# A nanobody against an Aeropyrum antimicrobial peptide domain protein

The starting design is a 113-residue nanobody that sets all three CDRs and some framework against the strands and helices of its target, a plant antimicrobial peptide domain-containing protein from Aeropyrum. Every structure and binding verdict here comes from prediction, not measurement.

Target sequence: MGSGDNGRESLEEALERTLEELSLLIGKKLVGVALSTYALELVFEDCRVVAVSPSPGIPELRVSSLEEGECRCLKECLEKHGIGKEETQDCMDACIESTYKEAGGGEG

Starting nanobody: QVQLVESGGGLVQPGRSLRLSCAASGYDLGGNYVAWYRQAPGKQRELVASIFLSDFIKYADSVKGRFTISRDNGKNTVYLQMNSLKPEDTAVYYCNVKSLGYWGQGTQVTVSS

This is the structural model for those sequences.
């Protein structure tokens, strides 16, 4: 990879790095999913998100984290209402608004 | 430091389309909650659309079927595709990252013949 080489990352090295990042998720529960025409997203119990996006050649994988408030809201709403329900979306909207009321109130 | 930059606004005739972008720097949006708001002269700011992850999406009734929100995590950007624009869509459009309380400076959309 870059630290032990001339600094360029091959496709194989990128895949190896991605597998290392994914290995940190082994044994963790999948607690949420999202699928659209531009991404598949898998949410794990430690609030990490694996996003899979189309690209020429090998699909792009990106690992990121949800903020604590978003992650807690997602877990609660999915536990209460399940995946793909209008109630789940309403729950998320309400939970986010309540969680960040002071931070982002939306008033101007 | 976190910055949100809206772009893509302009002056267009009714029935045309615009695509707004909200690009973030200094913060990885990831799947976190992002919303578009708009404010017309003399009116209160109103929610237009919101997205969490890729598929927890909500629209104001006045834009359903015409506007589409989406995100590209690789570009750290959220989009608002605005089709079939009407004069009542005229406003300054703002993006907002709710968890951080950050707002962009806004981009003007004017729909007029």
């Amino acid at each position: 990879m870059g630290s032990g080489d001339n600094g360029r990352e091959s496709l194989e090295e990128a895949l190896e790095r991605t597998l290392e990042e994914l290995s940190l998720l082994i044994g963790k529960k999948l607690v949420g999913v999202a699928l659209s025409t531009y991404a598949l997203e898998l949410v794990f119990e430690d609030c990490r998100v694996v996003a899979v996006s189309p690209s020429p050649g090998i699909p792009e994988l990106r690992v990121s984290s949800l903020e604590e408030g978003e992650c807690r809201c997602l877990k609660e709403c999915l536990e209460k209402h399940g995946i793909g329900k209008e109630e789940t979306q309403d729950c998320m909207d309400a939970c986010i608004e309540s969680t960040y009321k002071e931070a982002g109130g939306g008033e101007g | 430091q976190v910055q949100l930059v809206e772009s893509g606004g302009g002056l267009v005739q009714p029935g045309r389309s615009l695509r707004l972008s909200c690009a973030a720097s200094g913060y990885d949006l990831g799947g976190n909650y992002v919303a578009w708001y708009r404010q017309a002269p003399g009116k209160q700011r109103e929610l237009v659309a919101s997205i969490f992850l890729s598929d927890f999406i909500k629209y104001a009734d006045s834009v359903k079927g015409r506007f589409t929100i989406s995100r590209d995590n690789g570009k750290n950007t959220v989009y608002l595709q605005m089709n079939s624009l009407k004069p009542e869509d005229t406003a300054v459009y703002y993006c907002n990252v709710k968890s951080l309380g950050y707002w962009g400076q806004g981009t003007q959309v004017t729909v007029s013949s």

Numbering is sequential along each chain, with no antibody scheme applied. CDR2 supplies the hydrophobic centre: binder F52 and F56 lie against target L74 and M92, while binder L53 rests on the strands at target A34 and V43. The surrounding surface is largely acidic. Binder S54 hydrogen-bonds to target E41, binder N32 and Y33 meet target E70, and binder K98 pairs with target E97. Each mutant is built on the best design so far, the incumbent, and compared with it.

## S99I

The S99I mutant is predicted to bind far less avidly than the incumbent. The serine, in CDR3, sits against target E67 and Y100. Isoleucine yields no reliable pose, so it is only an inference that a branched, greasy side chain suits this polar spot poorly.

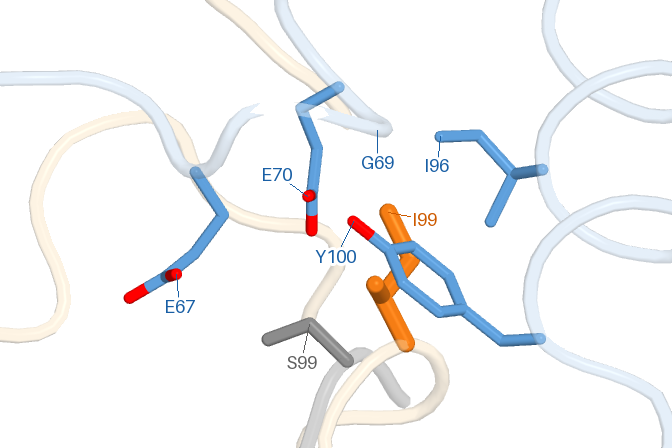
S99I overlaid on the earlier pose near target E67, E70 and Y100, with the old side chain gray, the new one orange and target residues blue. The close-ups each come from a single predicted structure, whose polar contacts are dashed; the text follows the consensus of the predictions, so the two can differ.

## N32K

With N32K, modelled binding rises. The CDR1 asparagine hydrogen-bonds to the backbone of target E67; lysine bonds instead to the backbone of target S65, still lying along target E67 and E70. A positive charge beside those acids plausibly helps, even without a salt bridge. Binder D28 also gains a hydrogen bond to target S64. N32K is carried forward.

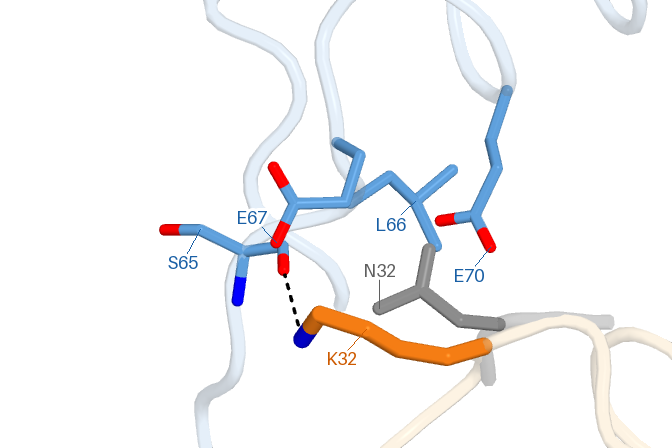
N32K with target S65, L66, E67 and E70.

## S54W

For S54W, predicted binding is lower. The CDR2 serine hydrogen-bonds to target S36 and E41. Tryptophan gives that up to lie against target V33, A34, L74 and L78, while binder F52 and L53 lose some packing. The big ring seems to find room at its neighbours' expense.

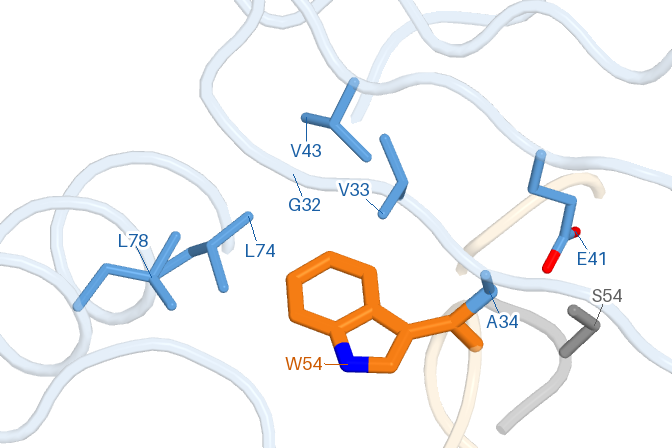
S54W with target V33, A34, E41, L74 and L78.

## I51R

According to the structural model, I51R decreases binding. Neither side chain at this CDR2 position touches the target consistently. Binder D55 and N73 lose hydrogen bonds while binder R71 gains a salt bridge, so the effect may be indirect; the contacts give no clear explanation.

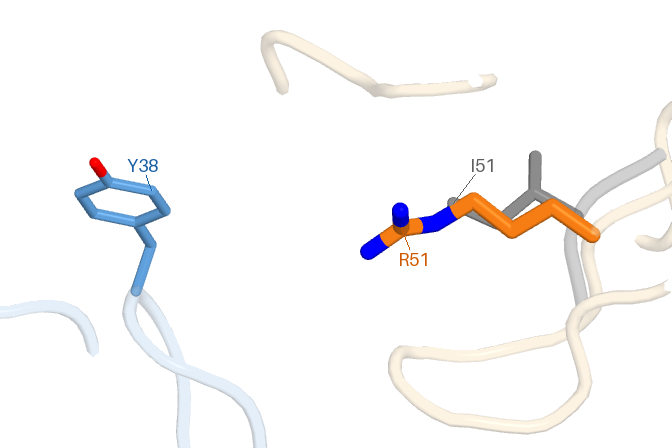
I51R with target Y38.

## F52S

In the F52S mutant, the binder's predicted hold is far weaker. The phenylalanine sits among target L66, E70, L74 and M92, and with serine the binder cannot be placed with confidence. A small hydroxyl presumably leaves this mostly hydrophobic site unfilled.

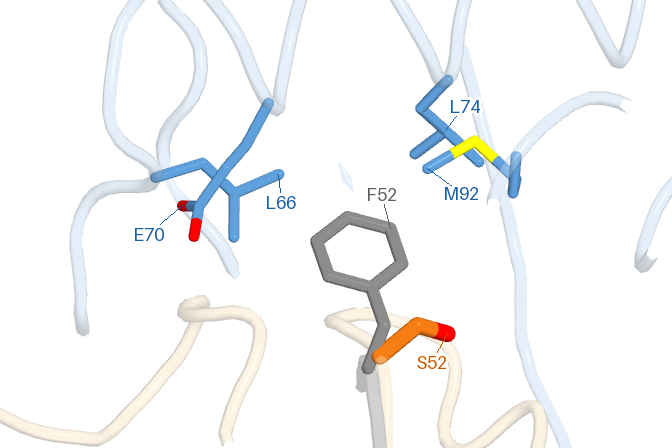
F52S overlaid on the earlier pose, with target L66, E70, L74 and M92.

## S54E

Computed affinity after S54E is reduced. The backbone hydrogen bond to target E41 survives, but the serine's side-chain bonds to target S36 and E41 go. Replacing a hydrogen-bond donor with a carboxylate beside another acid is probably a poor trade.

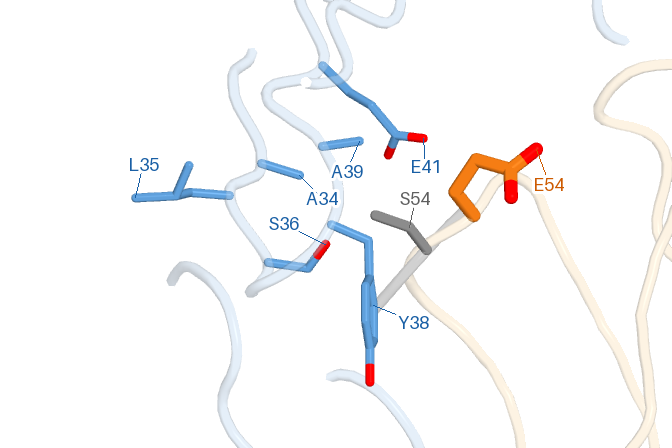
S54E with target S36, A39 and E41.

## L100R

The L100R mutant is predicted to bind more avidly than the incumbent. The CDR3 leucine only grazes target E67, whereas arginine lies along it and forms a salt bridge. Reach and complementary charge seem to put an underused position to work. L100R joins N32K in the incumbent.

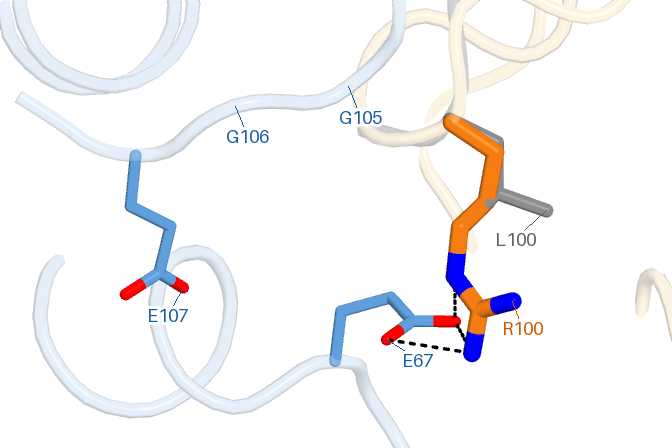
L100R with target E67, G105, G106 and E107.

## S54T

With S54T, modelled binding holds steady. Threonine keeps the backbone bond to target E41, hydrogen-bonds through its side chain to target S36 instead of E41, and nestles against target A34, L35 and A39. A small hydroxyl residue appears to fit, but the added packing brings no clear gain, and serine stays.

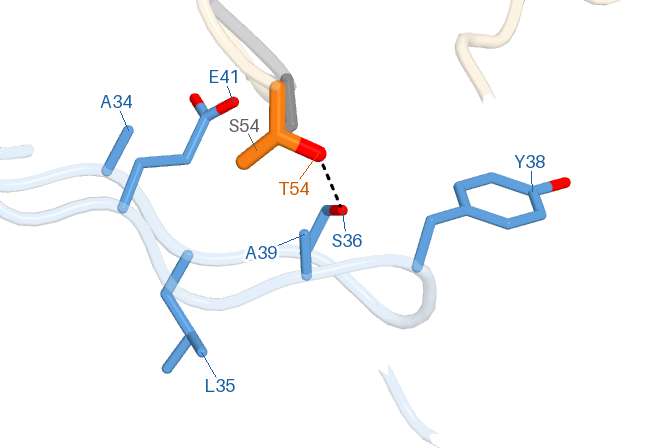
S54T with target A34, L35, S36, A39 and E41.

## K32S + F52L + L53H + F56L

For K32S + F52L + L53H + F56L, predicted binding is far lower. The swaps remove the lysine beside target E67 and E70, shrink both rings on target L74 and M92, and put a polar histidine where leucine meets target V43 and V49. No dependable pose emerges. Erosion of the hydrophobic centre is a reasonable guess, but no single swap can be blamed.

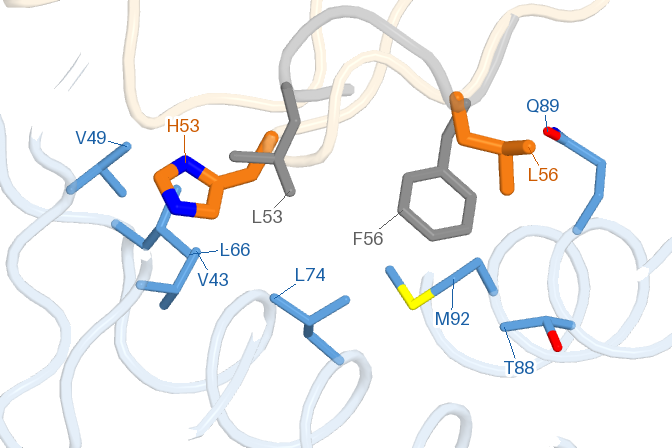
L53H and F56L overlaid on the earlier pose, with target V43, V49, L74 and M92.

## G30R + S54T + S99E + R100L

According to the structural model, G30R + S54T + S99E + R100L sharply decreases binding. Binder G30 hardly reaches the target, but arginine there lands beside target R62, and binder E99 brings an acid close to target E70. Reverting to leucine also removes the salt bridge to target E67. Since S54T alone is neutral, the like-charge encounters and the lost bridge are the likelier causes, in unknown proportions.

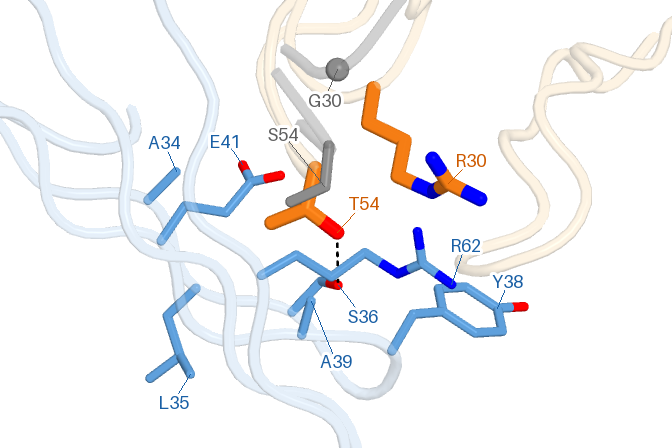
S54T and G30R with target A34, S36, E41 and R62.

## F56S

In the F56S mutant, the modelled hold on the target is weaker. The CDR2 ring covers target L74, T88, Q89 and M92, while serine merely brushes target Q89. Losing nonpolar cover on this helical surface probably explains the drop.

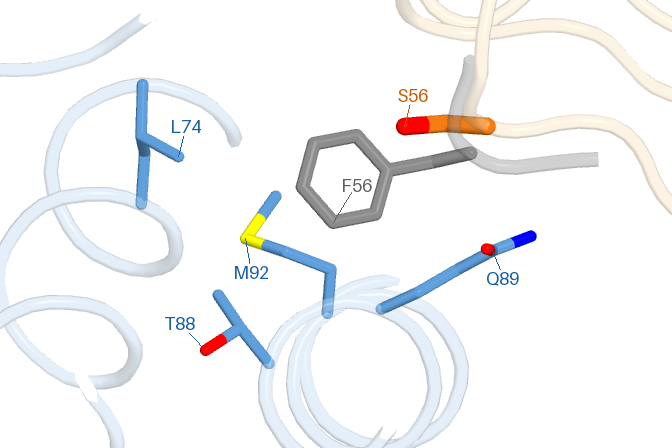
F56S with target L74, T88, Q89 and M92.

## F52V

Expected affinity after F52V is reduced. Valine still touches target M92 but no longer reaches target L66, E70 or L74. The penalty is milder than with serine, suggesting that hydrophobic character helps here and that size matters too.

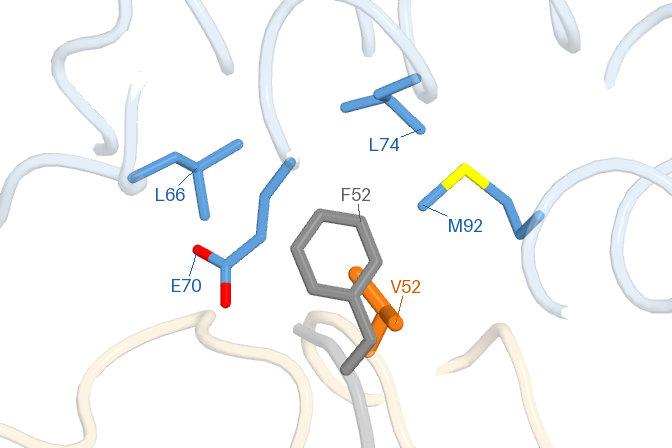
F52V with target L66, E70, L74 and M92.

## K32Q

The K32Q mutant is expected to bind less avidly than the incumbent. Glutamine keeps the hydrogen bond to the backbone of target S65 and adds one to that of target E67, though it stops packing against E67. Both neutral amides trail lysine, which points to its charge or long chain mattering more than hydrogen bonding alone.

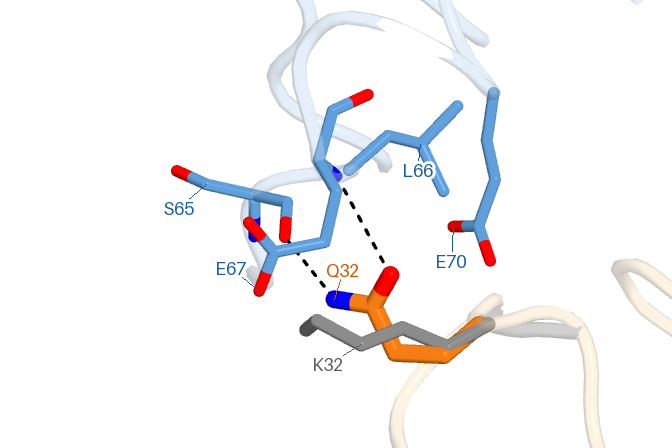
K32Q with target S65, E67 and E70.

## G101P

With G101P, modelled binding holds steady. Neither residue at this CDR3 position makes lasting contact with the target. Binder R100 loses its packing against target E67 but keeps the salt bridge, so the stiffer backbone seems tolerated. The incumbent retains glycine.

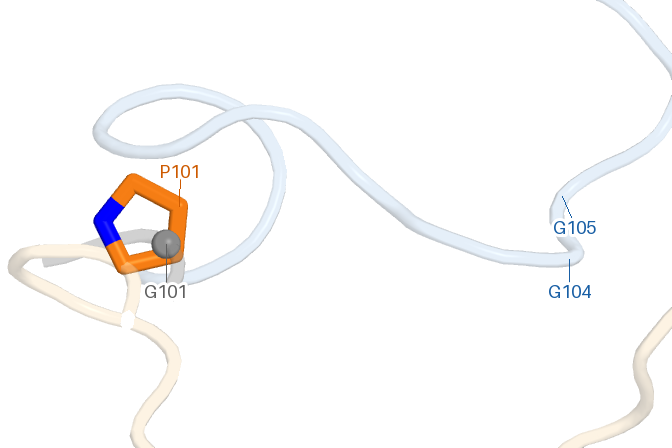
G101P with target G104 and G105.

## Y27M + D28N + F56Y + R100V

For Y27M + D28N + F56Y + R100V, computed binding is much lower. Target E67 loses its hydrogen bond from binder Y27 and its salt bridge from binder R100, although binder K32 now pairs with it. At binder position 28, a salt bridge to target R62 becomes a hydrogen bond, and binder Y56 retains packing only against target L74. The losses probably add up, but they cannot be separated.

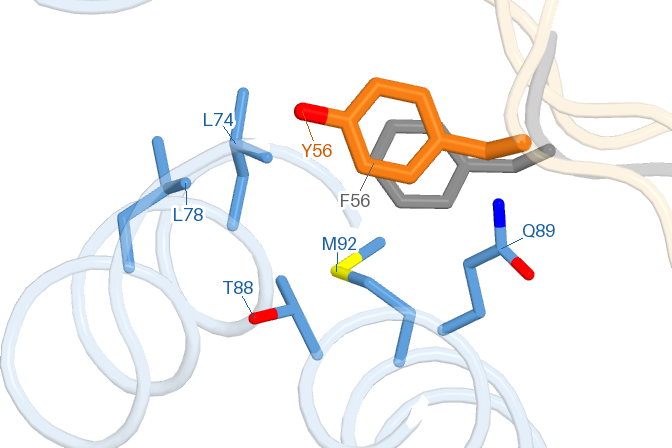
F56Y with target L74, T88, Q89 and M92.

## Y33D

According to the structural model, Y33D greatly decreases binding. This CDR1 position keeps its backbone bond to target E70 and its contact with target I96, yet the binder shifts, and its K98 switches from target E97 to D93. An extra carboxylate near target E70 and D93, together with the missing ring, plausibly drives the move.

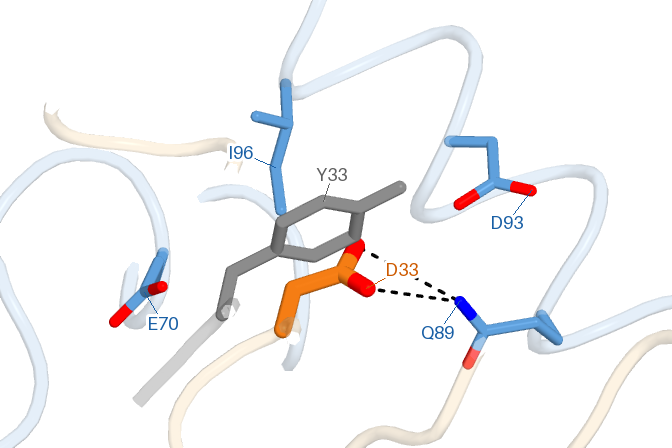
Y33D with target E70, Q89, D93 and I96.

## F56V

In the F56V mutant, the predicted hold is essentially unchanged. Valine gives up target L74 and T88 but stays against target Q89 and M92, and binder Y33 gains hydrogen bonds to target D93 and E97. Set beside the serine result, this suggests that a modest hydrophobic side chain is enough. The incumbent keeps phenylalanine.

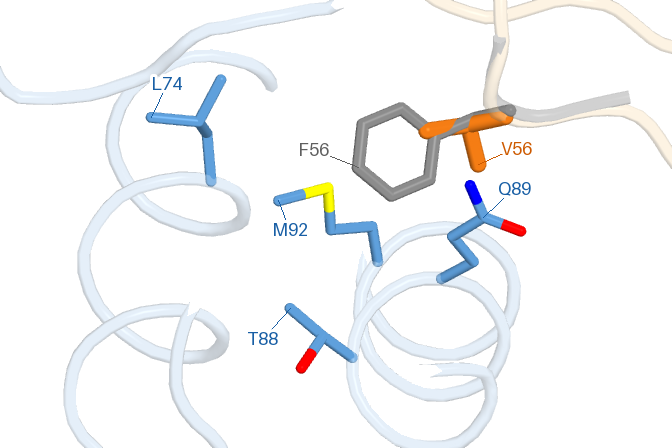
F56V with target L74, T88, Q89 and M92.

## G30L + Y33W + S50R + S54T

Predicted affinity after G30L + Y33W + S50R + S54T is improved. Where glycine only skims the surface, binder L30 lies on the strands against target V49, A51, R62 and S64. Binder W33 keeps the tyrosine's contacts and spreads its packing to target E70, M92 and D93. In CDR2, R50 replaces an unengaged serine, hydrogen-bonding to target Q89 and pairing with target D93, while binder T54 settles beside target S36 as before.

Because S54T alone is neutral, the gain probably comes from the other swaps' added packing and complementary charge, though none of them is tested singly. All four are carried forward.

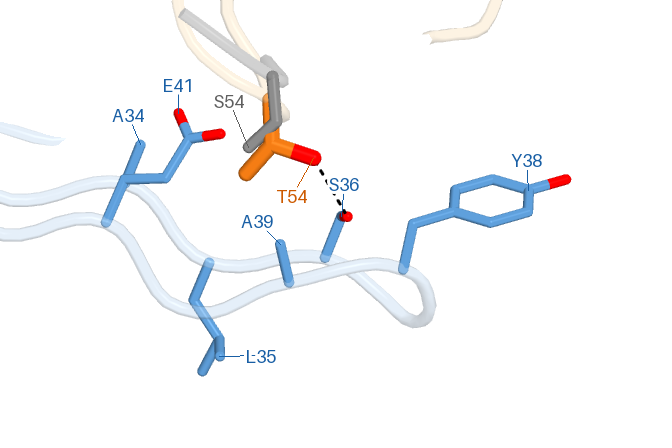
S54T with target A34, L35, S36, A39 and E41.

## W33Y + R50S + T54K + F56Y

The W33Y + R50S + T54K + F56Y mutant is predicted to bind less avidly than the incumbent. The reversions surrender the tryptophan's broad packing and the arginine's links to target Q89 and D93, although binder Y33 hydrogen-bonds to that aspartate. Binder K54 loses the threonine's contacts with target A34, L35 and S36 and forms no salt bridge to target E41. Binder Y56 keeps most of the phenylalanine's packing. The damage may be shared among the swaps, and none is kept.

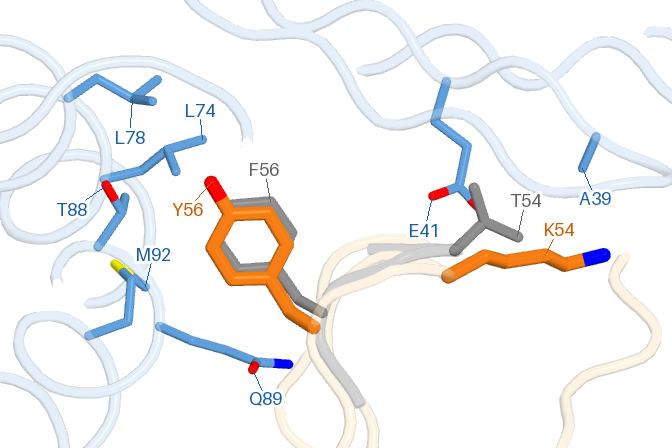
F56Y and T54K with target A39, E41, L74, Q89 and M92.

## The final design: G30L + N32K + Y33W + S50R + S54T + L100R

The best design carries these six swaps. It is predicted to bind far better than the start, with a confidently modelled interface.

Final nanobody: QVQLVESGGGLVQPGRSLRLSCAASGYDLLGKWVAWYRQAPGKQRELVARIFLTDFIKYADSVKGRFTISRDNGKNTVYLQMNSLKPEDTAVYYCNVKSRGYWGQGTQVTVSS

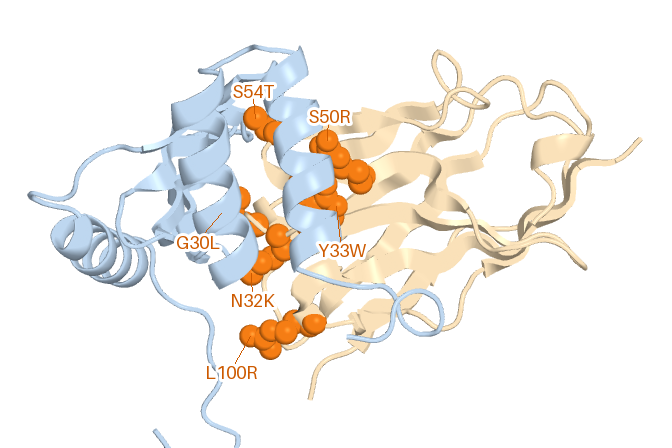
The whole final complex, with the target pale blue, the binder pale orange and side chains that differ from the start as orange spheres.

## What this target wants

The predictions favor a hydrophobic CDR2 centre over target L66, L74 and M92. Binder position 52 does best with phenylalanine, while position 56 accepts phenylalanine or valine. Binder L53 extends this patch onto the strands, though it is never varied alone. Position 54 prefers serine or threonine, small enough to fit and hydrogen-bond beside target S36 and E41.

Around that centre, they favor positive side chains that reach the target's acids. Binder K32 and R100, both near target E67, each help as single swaps. Binder L30 on the strands, with W33 and R50 near target D93, is supported only as part of a group.

The models disfavor serine at binder positions 52 and 56, tryptophan or glutamate at 54, aspartate at 33 and isoleucine at 99, where the original serine is the safest choice. Positive charge also needs a suitable partner: arginine at binder position 51 finds none, and at position 30 it runs into target R62.